# Side-chain replacements in an antibody against an MbtH domain protein

The antibody Fv in this series covered a stretch of β-strands on a bacterial MbtH domain protein, together with the adjoining loops and parts of the helices. This surface offered tyrosine rings, leucine side chains and accessible backbone, with charged residues among them.

Target sequence: MDELVQRLSEGKHPVEVGLRPEKTVTAFKESIDRGYVYIKFTQTRGGTELGVQLDEKACNFQTTNFEQATGTAHIEGDLTLNYVKVRCIADINLPTLTGEGNLEPVTEVTVA

Starting antibody: VH: QVQLVQSGAEVKKPGASVKVSCKGSGYTFTDHTIHWVRQAPGQRLEWIGEILPSSGGTKYNQKFKGRVTLTVDISASTAYMELSSLRSEDTAVYYCARQINNFGGLIWGQGTLVTVSS VL: DVVMTQSPLSLPVTPGEPASISCRSSQSFDSPAEFGYLNWYLQKPGQSPQLLIYGFSYRASGVPDRFSGSGSGTDFTLKISRVEAEDVGVYYCMQSLQYPPTFGQGTKVEIK

Predicted structure:
Amino acid sequence: MDELVQRLSEGKHPVEVGLRPEKTVTAFKESIDRGYVYIKFTQTRGGTELGVQLDEKACNFQTTNFEQATGTAHIEGDLTLNYVKVRCIADINLPTLTGEGNLEPVTEVTVA
Amino acid sequence: QVQLVQSGAEVKKPGASVKVSCKGSGYTFTDHTIHWVRQAPGQRLEWIGEILPSSGGTKYNQKFKGRVTLTVDISASTAYMELSSLRSEDTAVYYCARQINNFGGLIWGQGTLVTVSS
Amino acid sequence: DVVMTQSPLSLPVTPGEPASISCRSSQSFDSPAEFGYLNWYLQKPGQSPQLLIYGFSYRASGVPDRFSGSGSGTDFTLKISRVEAEDVGVYYCMQSLQYPPTFGQGTKVEIK
């Protein structure tokens, strides 16, 4: 198992939304609507920014207010990191666009 | 700041080998794949291969199969590309690049000119 | 190998006007996550390539918002809404959906 994948799969880690050039709730909402978001794990040296294909059925926005920039967005989705297929799970606080997340390895399939 | 610093230019004769180094800084070297790409005069950018420093796992462009070897020295935060059986067609600028995210996006080193002439 | 075909190969531009660069792939990108494997680079004269657009449409750090990426299927476009003199150089698209990753031929943008 890749060391970075293993590390990010153990426990909860601080994350922020990866947005450029500006980190705004409007830009985050647009990325969610496209079905693809960037989540940065901030505790690695230099940060680890990951592109996540959202699983819309697993996301939850019931406590999210994009207009008022309040609440929490729950996101889940899929990616491949360092030859390991993983799932990313994150809860993002809208006022700050930061939160906590982790990876979960998916067994039996490696995408090259 | 993420930085990739490559070894200096080289002049080689046909049939020789060249080994280009690429030192990474500003990040955890073992966390990210290092790619190698070359650019011959007037030609496309051409991907040579990649190495994941944590495992030493490699993938190579089959065009270079048998002539290229990618290695790392984790303690020196340095990747190496060795190309053997050099020909005049191998004259190019050779770049190392760090993958930014899980889909691609590369941060490039400054390049190393390798000249193969008799 | 997936062939990336850029058009035009030479693009003389007038500062202040829009510009558009096309990239066509010999293989289809069939989902939003696969668009993440399409990237754009600018190689200014005498420099190494610099990441401009990653993940299909996200601007890299320091890239002005006059640059945007779009497309679907086999056809992708880089747009410059208002060209500036500093935008000269060779633009490359790159795919990393399938091994080996491949680049377009480049589009040389220069001031006329």
């Amino acid at each position: 198992m890749d060391e970075l994948v293993q590390r990010l799969s153990e426990g909860k880690h601080p994350v922020e939304v990866g947005l450029r050039p500006e980190k705004t709730v409007t830009a985050f909402k647009e990325s969610i609507d496209r079905g693809y978001v960037y989540i940065k794990f901030t505790q690695t040296r230099g940060g680890t920014e990951l592109g996540v294909q959202l699983d819309e059925k697993a996301c939850n926005f019931q406590t999210t207010n994009f207009e008022q920039a309040t609440g929490t967005a729950h996101i889940e989705g899929d990616l491949t990191l360092n030859y390991v297929k993983v799932r990313c799970i994150a809860d993002i606080n809208l006022p700050t666009l930061t939160g906590e997340g982790n990876l979960e390895p998916v067994t039996e399939v490696t995408v090259a | 700041q993420v930085q990739l610093v490559q070894s200096g230019a080289e002049v080689k004769k046909p049939g020789a080998s060249v080994k280009v180094s690429c030192k990474g800084s500003g990040y955890t070297f073992t966390d990210h794949t290092i790619h190698w790409v070359r650019q011959a005069p007037g030609q496309r950018l051409e991907w040579i291969g990649e190495i994941l420093p944590s495992s030493g796992g490699t993938k190579y462009n089959q065009k270079f199969k048998g002539r290229v070897t990618l290695t790392v020295d984790i303690s020196a935060s340095t990747a190496y590309m060795e190309l053997s059986s050099l020909r005049s067609e191998d004259t190019a600028v050779y770049y190392c690049a760090r993958q930014i995210n899980n889909f691609g996006g590369l941060i490039w080193g400054q390049g190393t000119l390798v000249t193969v002439s008799s | 190998d997936v062939v990336m075909t850029q058009s035009p190969l030479s693009l003389p531009v007038t500062p202040g006007e829009p510009a558009s660069i096309s990239c066509r792939s010999s293989q289809s990108f069939d989902s939003p996550a696969e668009f993440g494997y399409l990237n754009w680079y600018l190689q200014k004269p005498g420099q190494s390539p610099q990441l401009l657009i990653y993940g299909f449409s996200y601007r890299a750090s320091g890239v002005p918002d006059r640059f945007s990426g779009s497309g679907s299927g086999t056809d992708f476009t880089l747009k410059i809404s208002r060209v500036e003199a500093e935008d000269v150089g060779v633009y490359y698209c790159m795919q990393s959906l399938q091994y080996p990753p491949t680049f377009g031929q480049g589009t040389k943008v220069e001031i006329k």

Antibody residues are marked HC (heavy chain) or LC (light chain), and numbering is sequential along each chain. All structures were computed, and each effect described reflects a prediction model's assessment of the interface rather than a measurement.

At the outset, CDR-H1 and CDR-H2 met target Asn82 and Tyr83 and the target's amino-terminal segment. CDR-H3 lay across the strands near target Gly51 and Leu79, while LC Tyr54 and LC Tyr58 rested against target Tyr38.

## Trial 1: HC D31I, HC N102S and LC A60E

With HC D31I, HC N102S and LC A60E together, the predicted binding outlook was strongly negative. HC Asp31 had contacted target Leu4 and Asn82, HC Asn102 had hydrogen-bonded to the backbone of target Gly51, and LC Ala60 had lacked a steady partner. The variant could not be placed reliably, and no single replacement could be blamed. The start remained the running best.

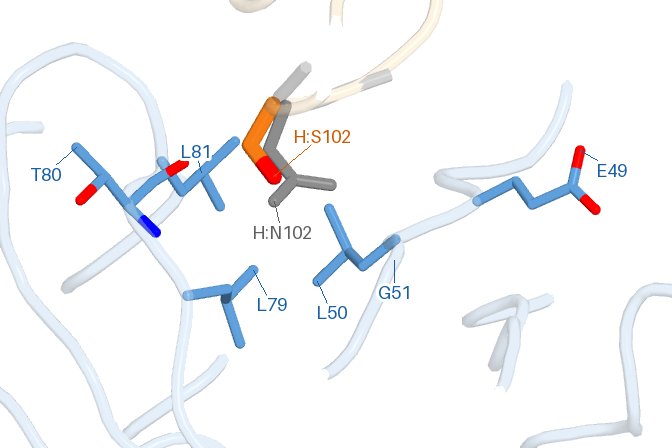
HC N102S laid onto the earlier pose near target Leu50, Gly51 and Leu79, with the old side chain gray, the new one orange and target residues blue. Throughout, dashed lines are the polar contacts of just the one model drawn; the text follows the consensus of the predictions, so the two can differ.

## Trial 2: HC N102H

Against the target, HC N102H made for a far worse predicted binder. Asparagine had fitted against target Leu50 and Leu79 while bonding to the Gly51 backbone, whereas histidine gave no dependable binding geometry. An imidazole can also form hydrogen bonds, but its bulk and shape may have been unsuitable here.

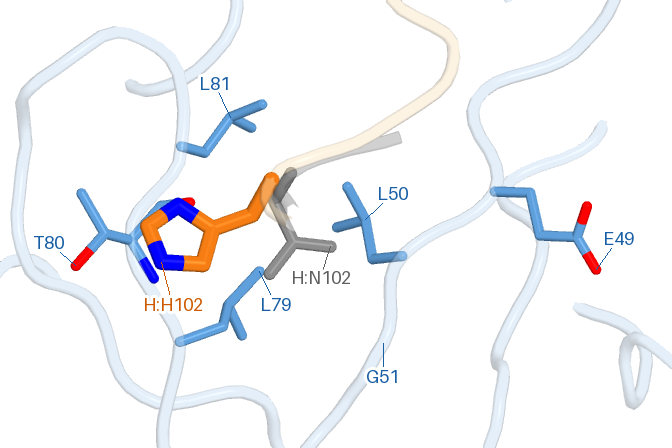
HC N102H laid onto the earlier pose beside target Leu50, Gly51 and Leu79.

## Trial 3: HC G57E

Once HC G57E was introduced, the modelled interaction strengthened. Glycine in CDR-H2 had only grazed target Tyr83, but glutamate lay against it, suggesting a benefit from having a side chain to cover the ring. Elsewhere, LC Pro32 gained packing with target Tyr36, and LC Tyr54 with target Glu49. This variant became the running best.

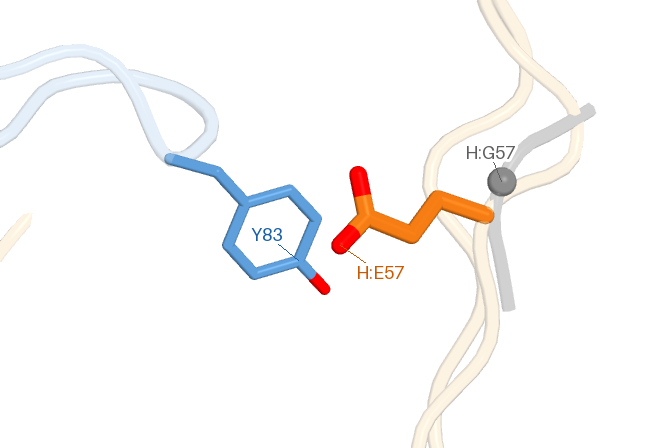
HC G57E beside target Tyr83.

## Trial 4: HC F103R

HC F103R greatly weakened predicted binding and was dropped. In the running best, this CDR-H3 phenylalanine had rested on target Tyr38 and Gly51; with arginine, the arrangement of the complex became uncertain. A flexible, charged side chain was probably a poor substitute for a flat, nonpolar ring on the strands.

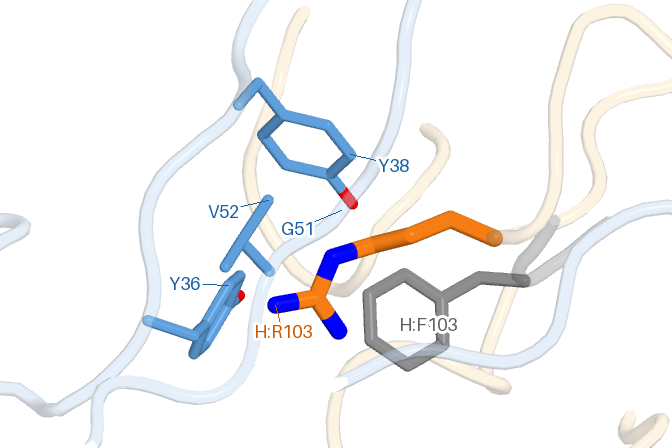
HC F103R laid onto the earlier pose near target Tyr36, Tyr38 and Gly51.

## Trial 5: HC Y27N

For HC Y27N, the computed binding outlook was negative, so tyrosine was retained. Asparagine in CDR-H1 settled against target Arg45, which tyrosine had only brushed. However, packing was lost between LC Pro32 and target Arg34, and between LC Tyr54 and target Glu49. The smaller residue may have altered the loop and, through it, the seating of the antibody.

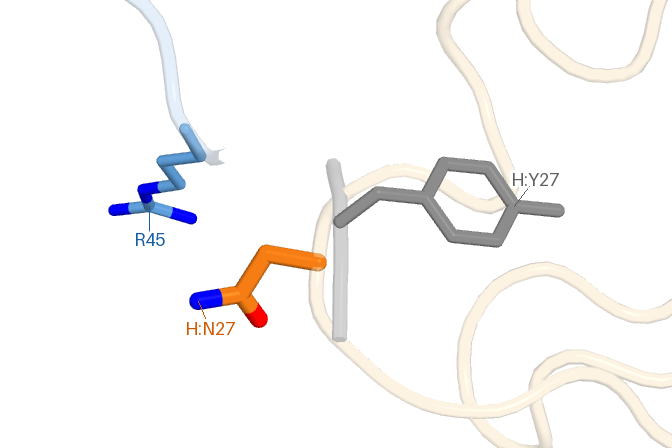
HC Y27N beside target Arg45.

## Trial 6: HC Y27W, HC N102Y and LC G36F

Together, HC Y27W, HC N102Y and LC G36F made for a much poorer binder in the prediction, and none was kept. HC Tyr27 and LC Gly36 had been marginal contacts for target Arg45 and Tyr38, respectively, while HC Asn102 had bonded to target Gly51. With all three enlarged, no trustworthy placement emerged. Crowding was plausible, but its source could not be isolated.

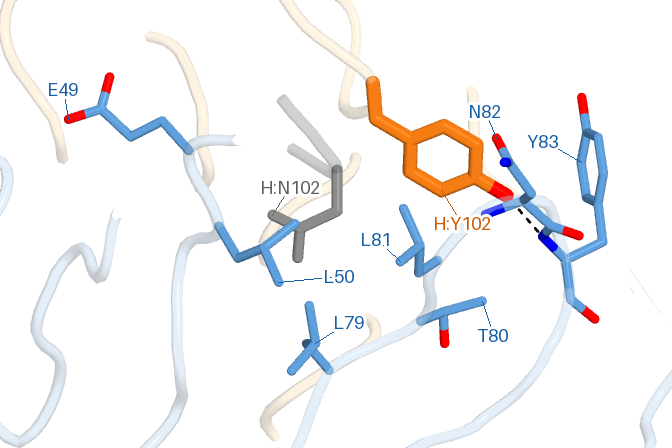
HC N102Y near target Glu49, Leu50 and Leu79 through Tyr83.

## Trial 7: HC D31A

With HC D31A in place, the predicted interaction weakened sharply, and aspartate was kept. It had touched target Leu4, formed a salt bridge with target Arg7 and bonded through its backbone to target Asn82. The alanine variant had no reliable orientation. Since alanine preserves the backbone groups, the missing carboxylate was the likely cause.

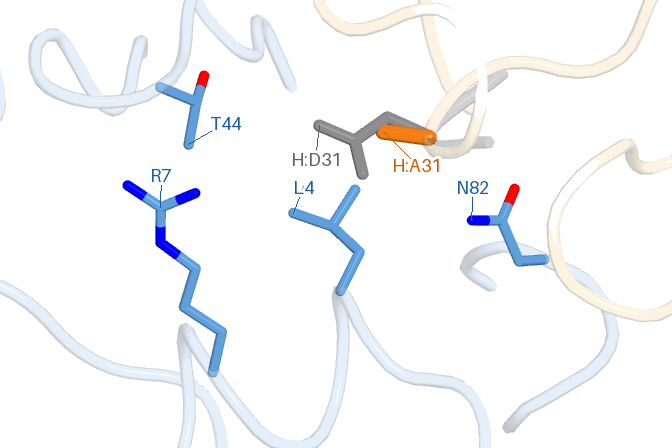
HC D31A among target Leu4, Arg7, Thr44 and Asn82.

## Trial 8: HC N102H, HC F103M and LC P32F

Combining HC N102H, HC F103M and LC P32F greatly reduced expected binding, and the set was discarded. The original HC pair had engaged target Tyr38, Gly51 and Leu79, and LC Pro32 had leaned on target Arg34 and Tyr36. The new contacts could not be assigned with confidence. Histidine alone had been damaging earlier and might have sufficed here, leaving the other replacements unjudged.

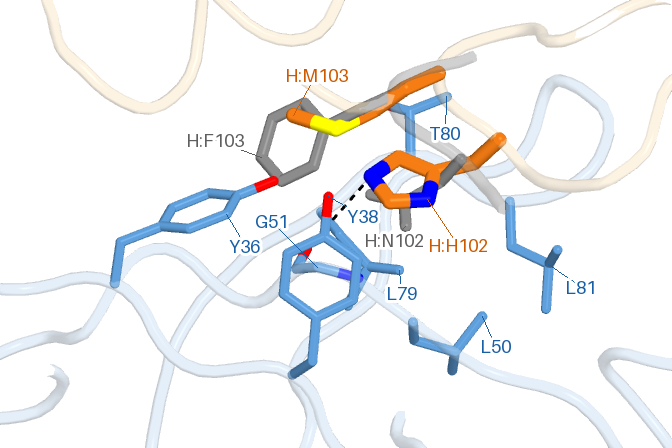
HC N102H and HC F103M near target Tyr36, Tyr38, Gly51 and Leu79.

## Trial 9: HC T33I

The predicted binding outlook for HC T33I was positive. Threonine in CDR-H1 had scarcely reached target Asn82 and Tyr83, whereas isoleucine fitted against Tyr83. Isoleucine keeps the β-branch of threonine but offers more hydrocarbon, which probably suited the aromatic ring. Although LC Tyr54 lost its packing with target Glu49, the replacement joined HC G57E in the running best.

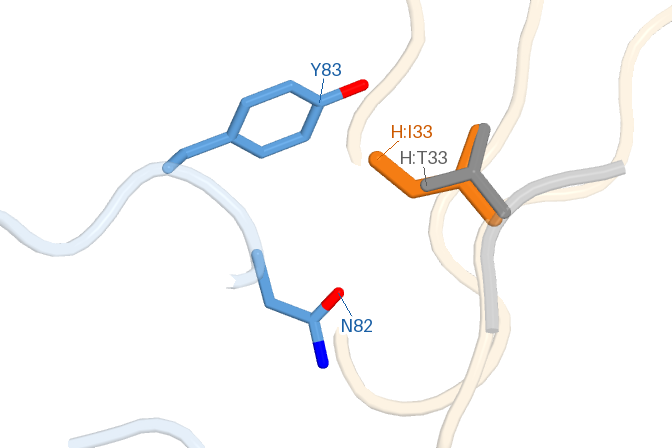
HC T33I beside target Asn82 and Tyr83.

## Trial 10: HC I100E

Against the target, HC I100E yielded a worse predicted binder, leaving the running best unchanged. Isoleucine in CDR-H3 had skimmed target Glu49, while glutamate formed a salt bridge with target Arg20. That pairing may not have repaid the cost of stripping water from a carboxylate in this loop arrangement.

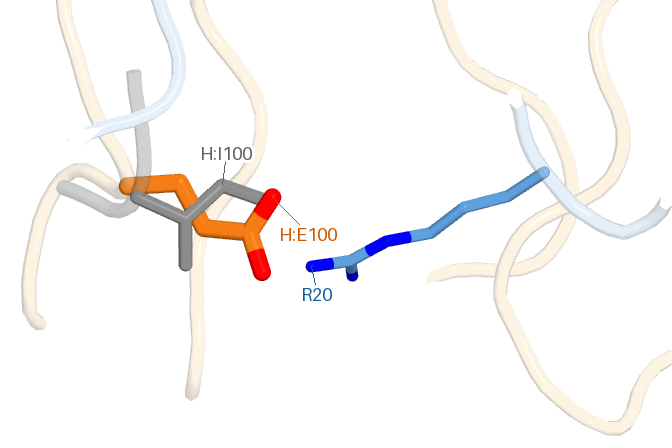
HC I100E beside target Arg20.

## Trial 11: HC Y27V

Once HC Y27V was introduced, the computed interaction became far weaker, and valine was set aside. Both residues made only glancing contact with target Arg45, so the contacts did not explain the loss. The tyrosine ring may instead have supported the shape of CDR-H1.

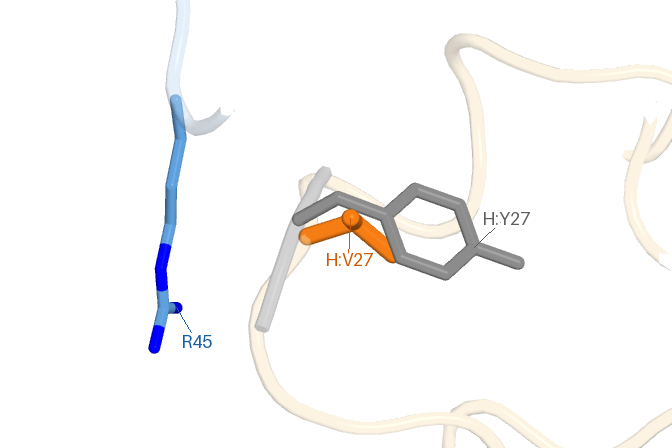
HC Y27V near target Arg45.

## Trial 12: LC F56W

LC F56W left predicted binding essentially unchanged and was not carried forward. Phenylalanine in CDR-L2 had made no consistent contact, while the larger indole reached target Tyr36. Extra aromatic contact at this spot apparently offered little net benefit.

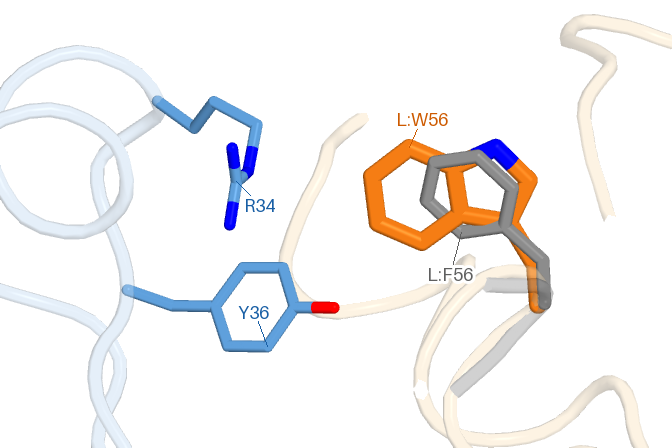
LC F56W near target Arg34 and Tyr36.

## Trial 13: HC Y27E

For HC Y27E, the modelled binding outlook was strongly negative, and tyrosine again stayed. Glutamate lay more fully against target Arg45, but no salt bridge appeared despite the opposite charges. Alongside the asparagine and valine results, this suggested that the ring's structural role mattered more than closeness to the arginine.

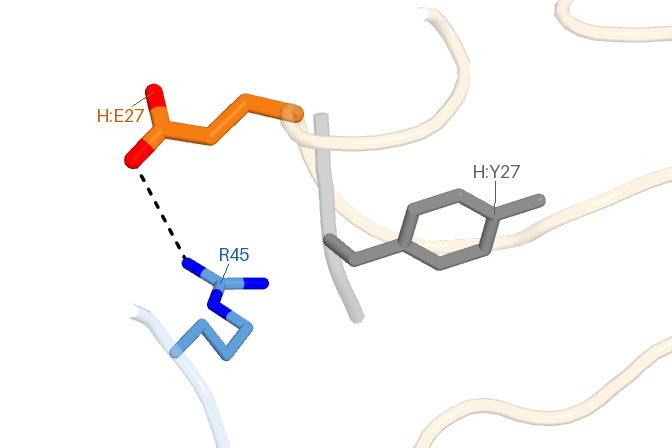
HC Y27E near target Arg45, with the old binder laid onto the new pose.

## Trial 14: HC I100E, HC N101G and LC R59Q

The combination of HC I100E, HC N101G and LC R59Q made for a better predicted binder and became the running best. HC Glu100 hydrogen-bonded to the backbone of target Glu49, a residue isoleucine had only skimmed. HC Asn101 had lightly touched target Tyr38 and Glu49, while glycine brushed target Glu49, Leu50, Leu81 and Asn82. LC Gln59 preserved arginine's contact with target Pro21 and added a bond from its own backbone to target Arg20.

Elsewhere, LC Tyr54 regained packing with target Glu49, and HC Phe103 lost it with target Gly51. Since HC I100E alone had been unfavorable, its neighbors in the set evidently mattered. Glycine may have let CDR-H3 adjust, or glutamine may have eased repulsion near target Arg20, but neither was tested separately.

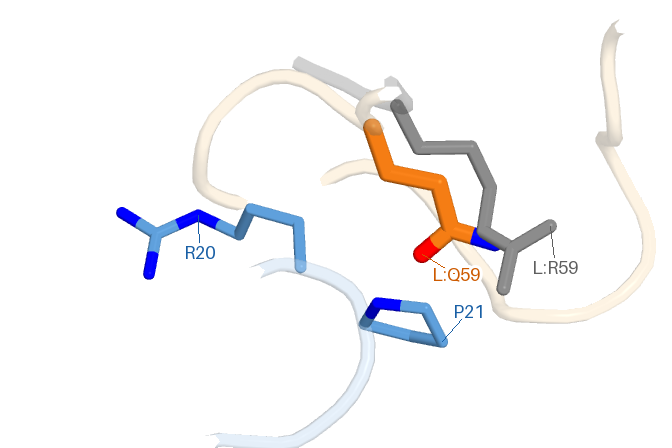
LC R59Q beside target Arg20 and Pro21.

## Trial 15: HC E100D

After HC E100D, the predicted interaction persisted at about the same strength, and glutamate was retained. Aspartate kept the bond to the backbone of target Glu49, although its charge now sat close to that residue's carboxylate. Any resulting repulsion appeared to be small or offset.

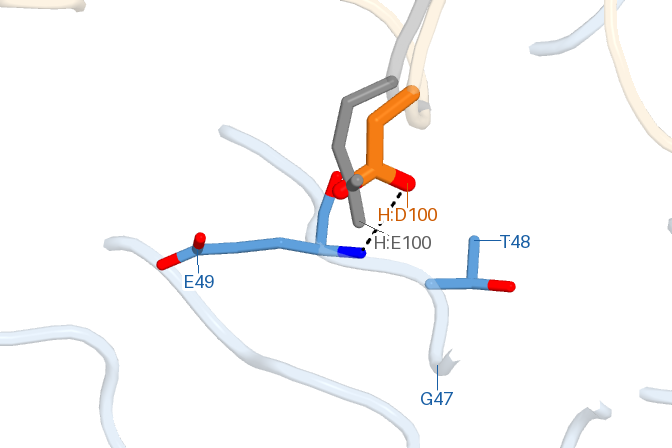
HC E100D near target Gly47, Thr48 and Glu49.

## Trial 16: HC N102L

HC N102L severely weakened computed binding and was rejected. Leucine contacted target Leu79 and Thr80 but could not supply asparagine's bond to the target Gly51 backbone. HC Phe103 regained contact with that glycine, yet LC Pro32 and LC Ala33 lost their packing with target Tyr36, and LC Tyr54 its bond to target Glu49. Because leucine roughly resembles asparagine in shape, the result pointed to a need for the polar amide.

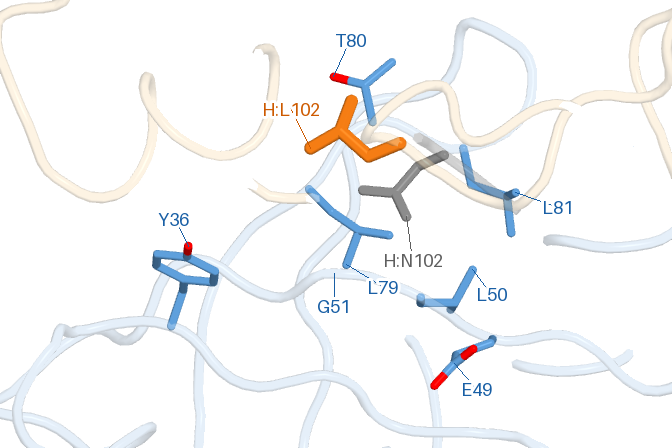
HC N102L near target Tyr36, Gly51, Leu79 and Thr80.

## Trial 17: HC E57I

The expected binding outlook for HC E57I was neutral, and glutamate stayed. Isoleucine rested against target Tyr83 as glutamate had. Their equivalence suggested that this position contributed by covering the ring, with little dependence on charge.

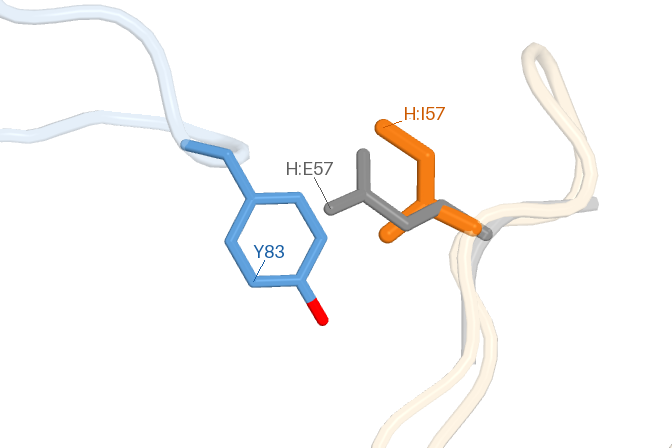
HC E57I beside target Tyr83.

## The overall best: HC T33I, G57E, I100E and N101G with LC R59Q

The design from trial 14 ranked highest. Its interface was modelled with confidence, and its predicted binding was far better than that of the start.

Final antibody: VH: QVQLVQSGAEVKKPGASVKVSCKGSGYTFTDHIIHWVRQAPGQRLEWIGEILPSSGETKYNQKFKGRVTLTVDISASTAYMELSSLRSEDTAVYYCARQEGNFGGLIWGQGTLVTVSS VL: DVVMTQSPLSLPVTPGEPASISCRSSQSFDSPAEFGYLNWYLQKPGQSPQLLIYGFSYQASGVPDRFSGSGSGTDFTLKISRVEAEDVGVYYCMQSLQYPPTFGQGTKVEIK

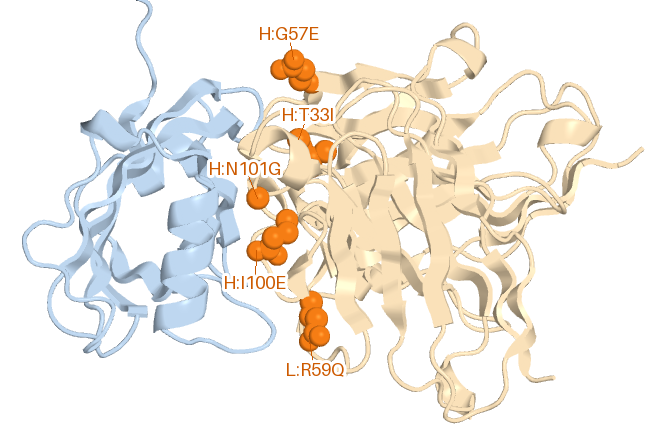
The whole final complex, with the target pale blue, the binder pale orange and the side chains that differ from the start as orange spheres.

## What this target wants from a binder

Across the target's strands, the predictions favored a compact amide at HC 102, bonded to the backbone of target Gly51, beside phenylalanine at HC 103 on target Tyr38. Around target Tyr83, they favored side chains able to cover the ring: isoleucine at HC 33 and either glutamate or isoleucine at HC 57. Aspartate was preferred at HC 31, opposite target Arg7, and tyrosine at HC 27, possibly as a loop support.

LC Pro32, Ala33, Tyr54 and Tyr58 completed the modelled interface over target Arg34, Tyr36, Tyr38 and Glu49, although none was varied alone. An acidic residue at HC 100 was favored only in company with HC Gly101 and LC Gln59.

The predictions argued against histidine or leucine at HC 102, arginine at HC 103, alanine at HC 31 and the nonaromatic residues tried at HC 27. A new salt bridge or aromatic contact was not sufficient in itself. The favored designs preserved the backbone bond at target Gly51 while enclosing target Tyr83 more fully.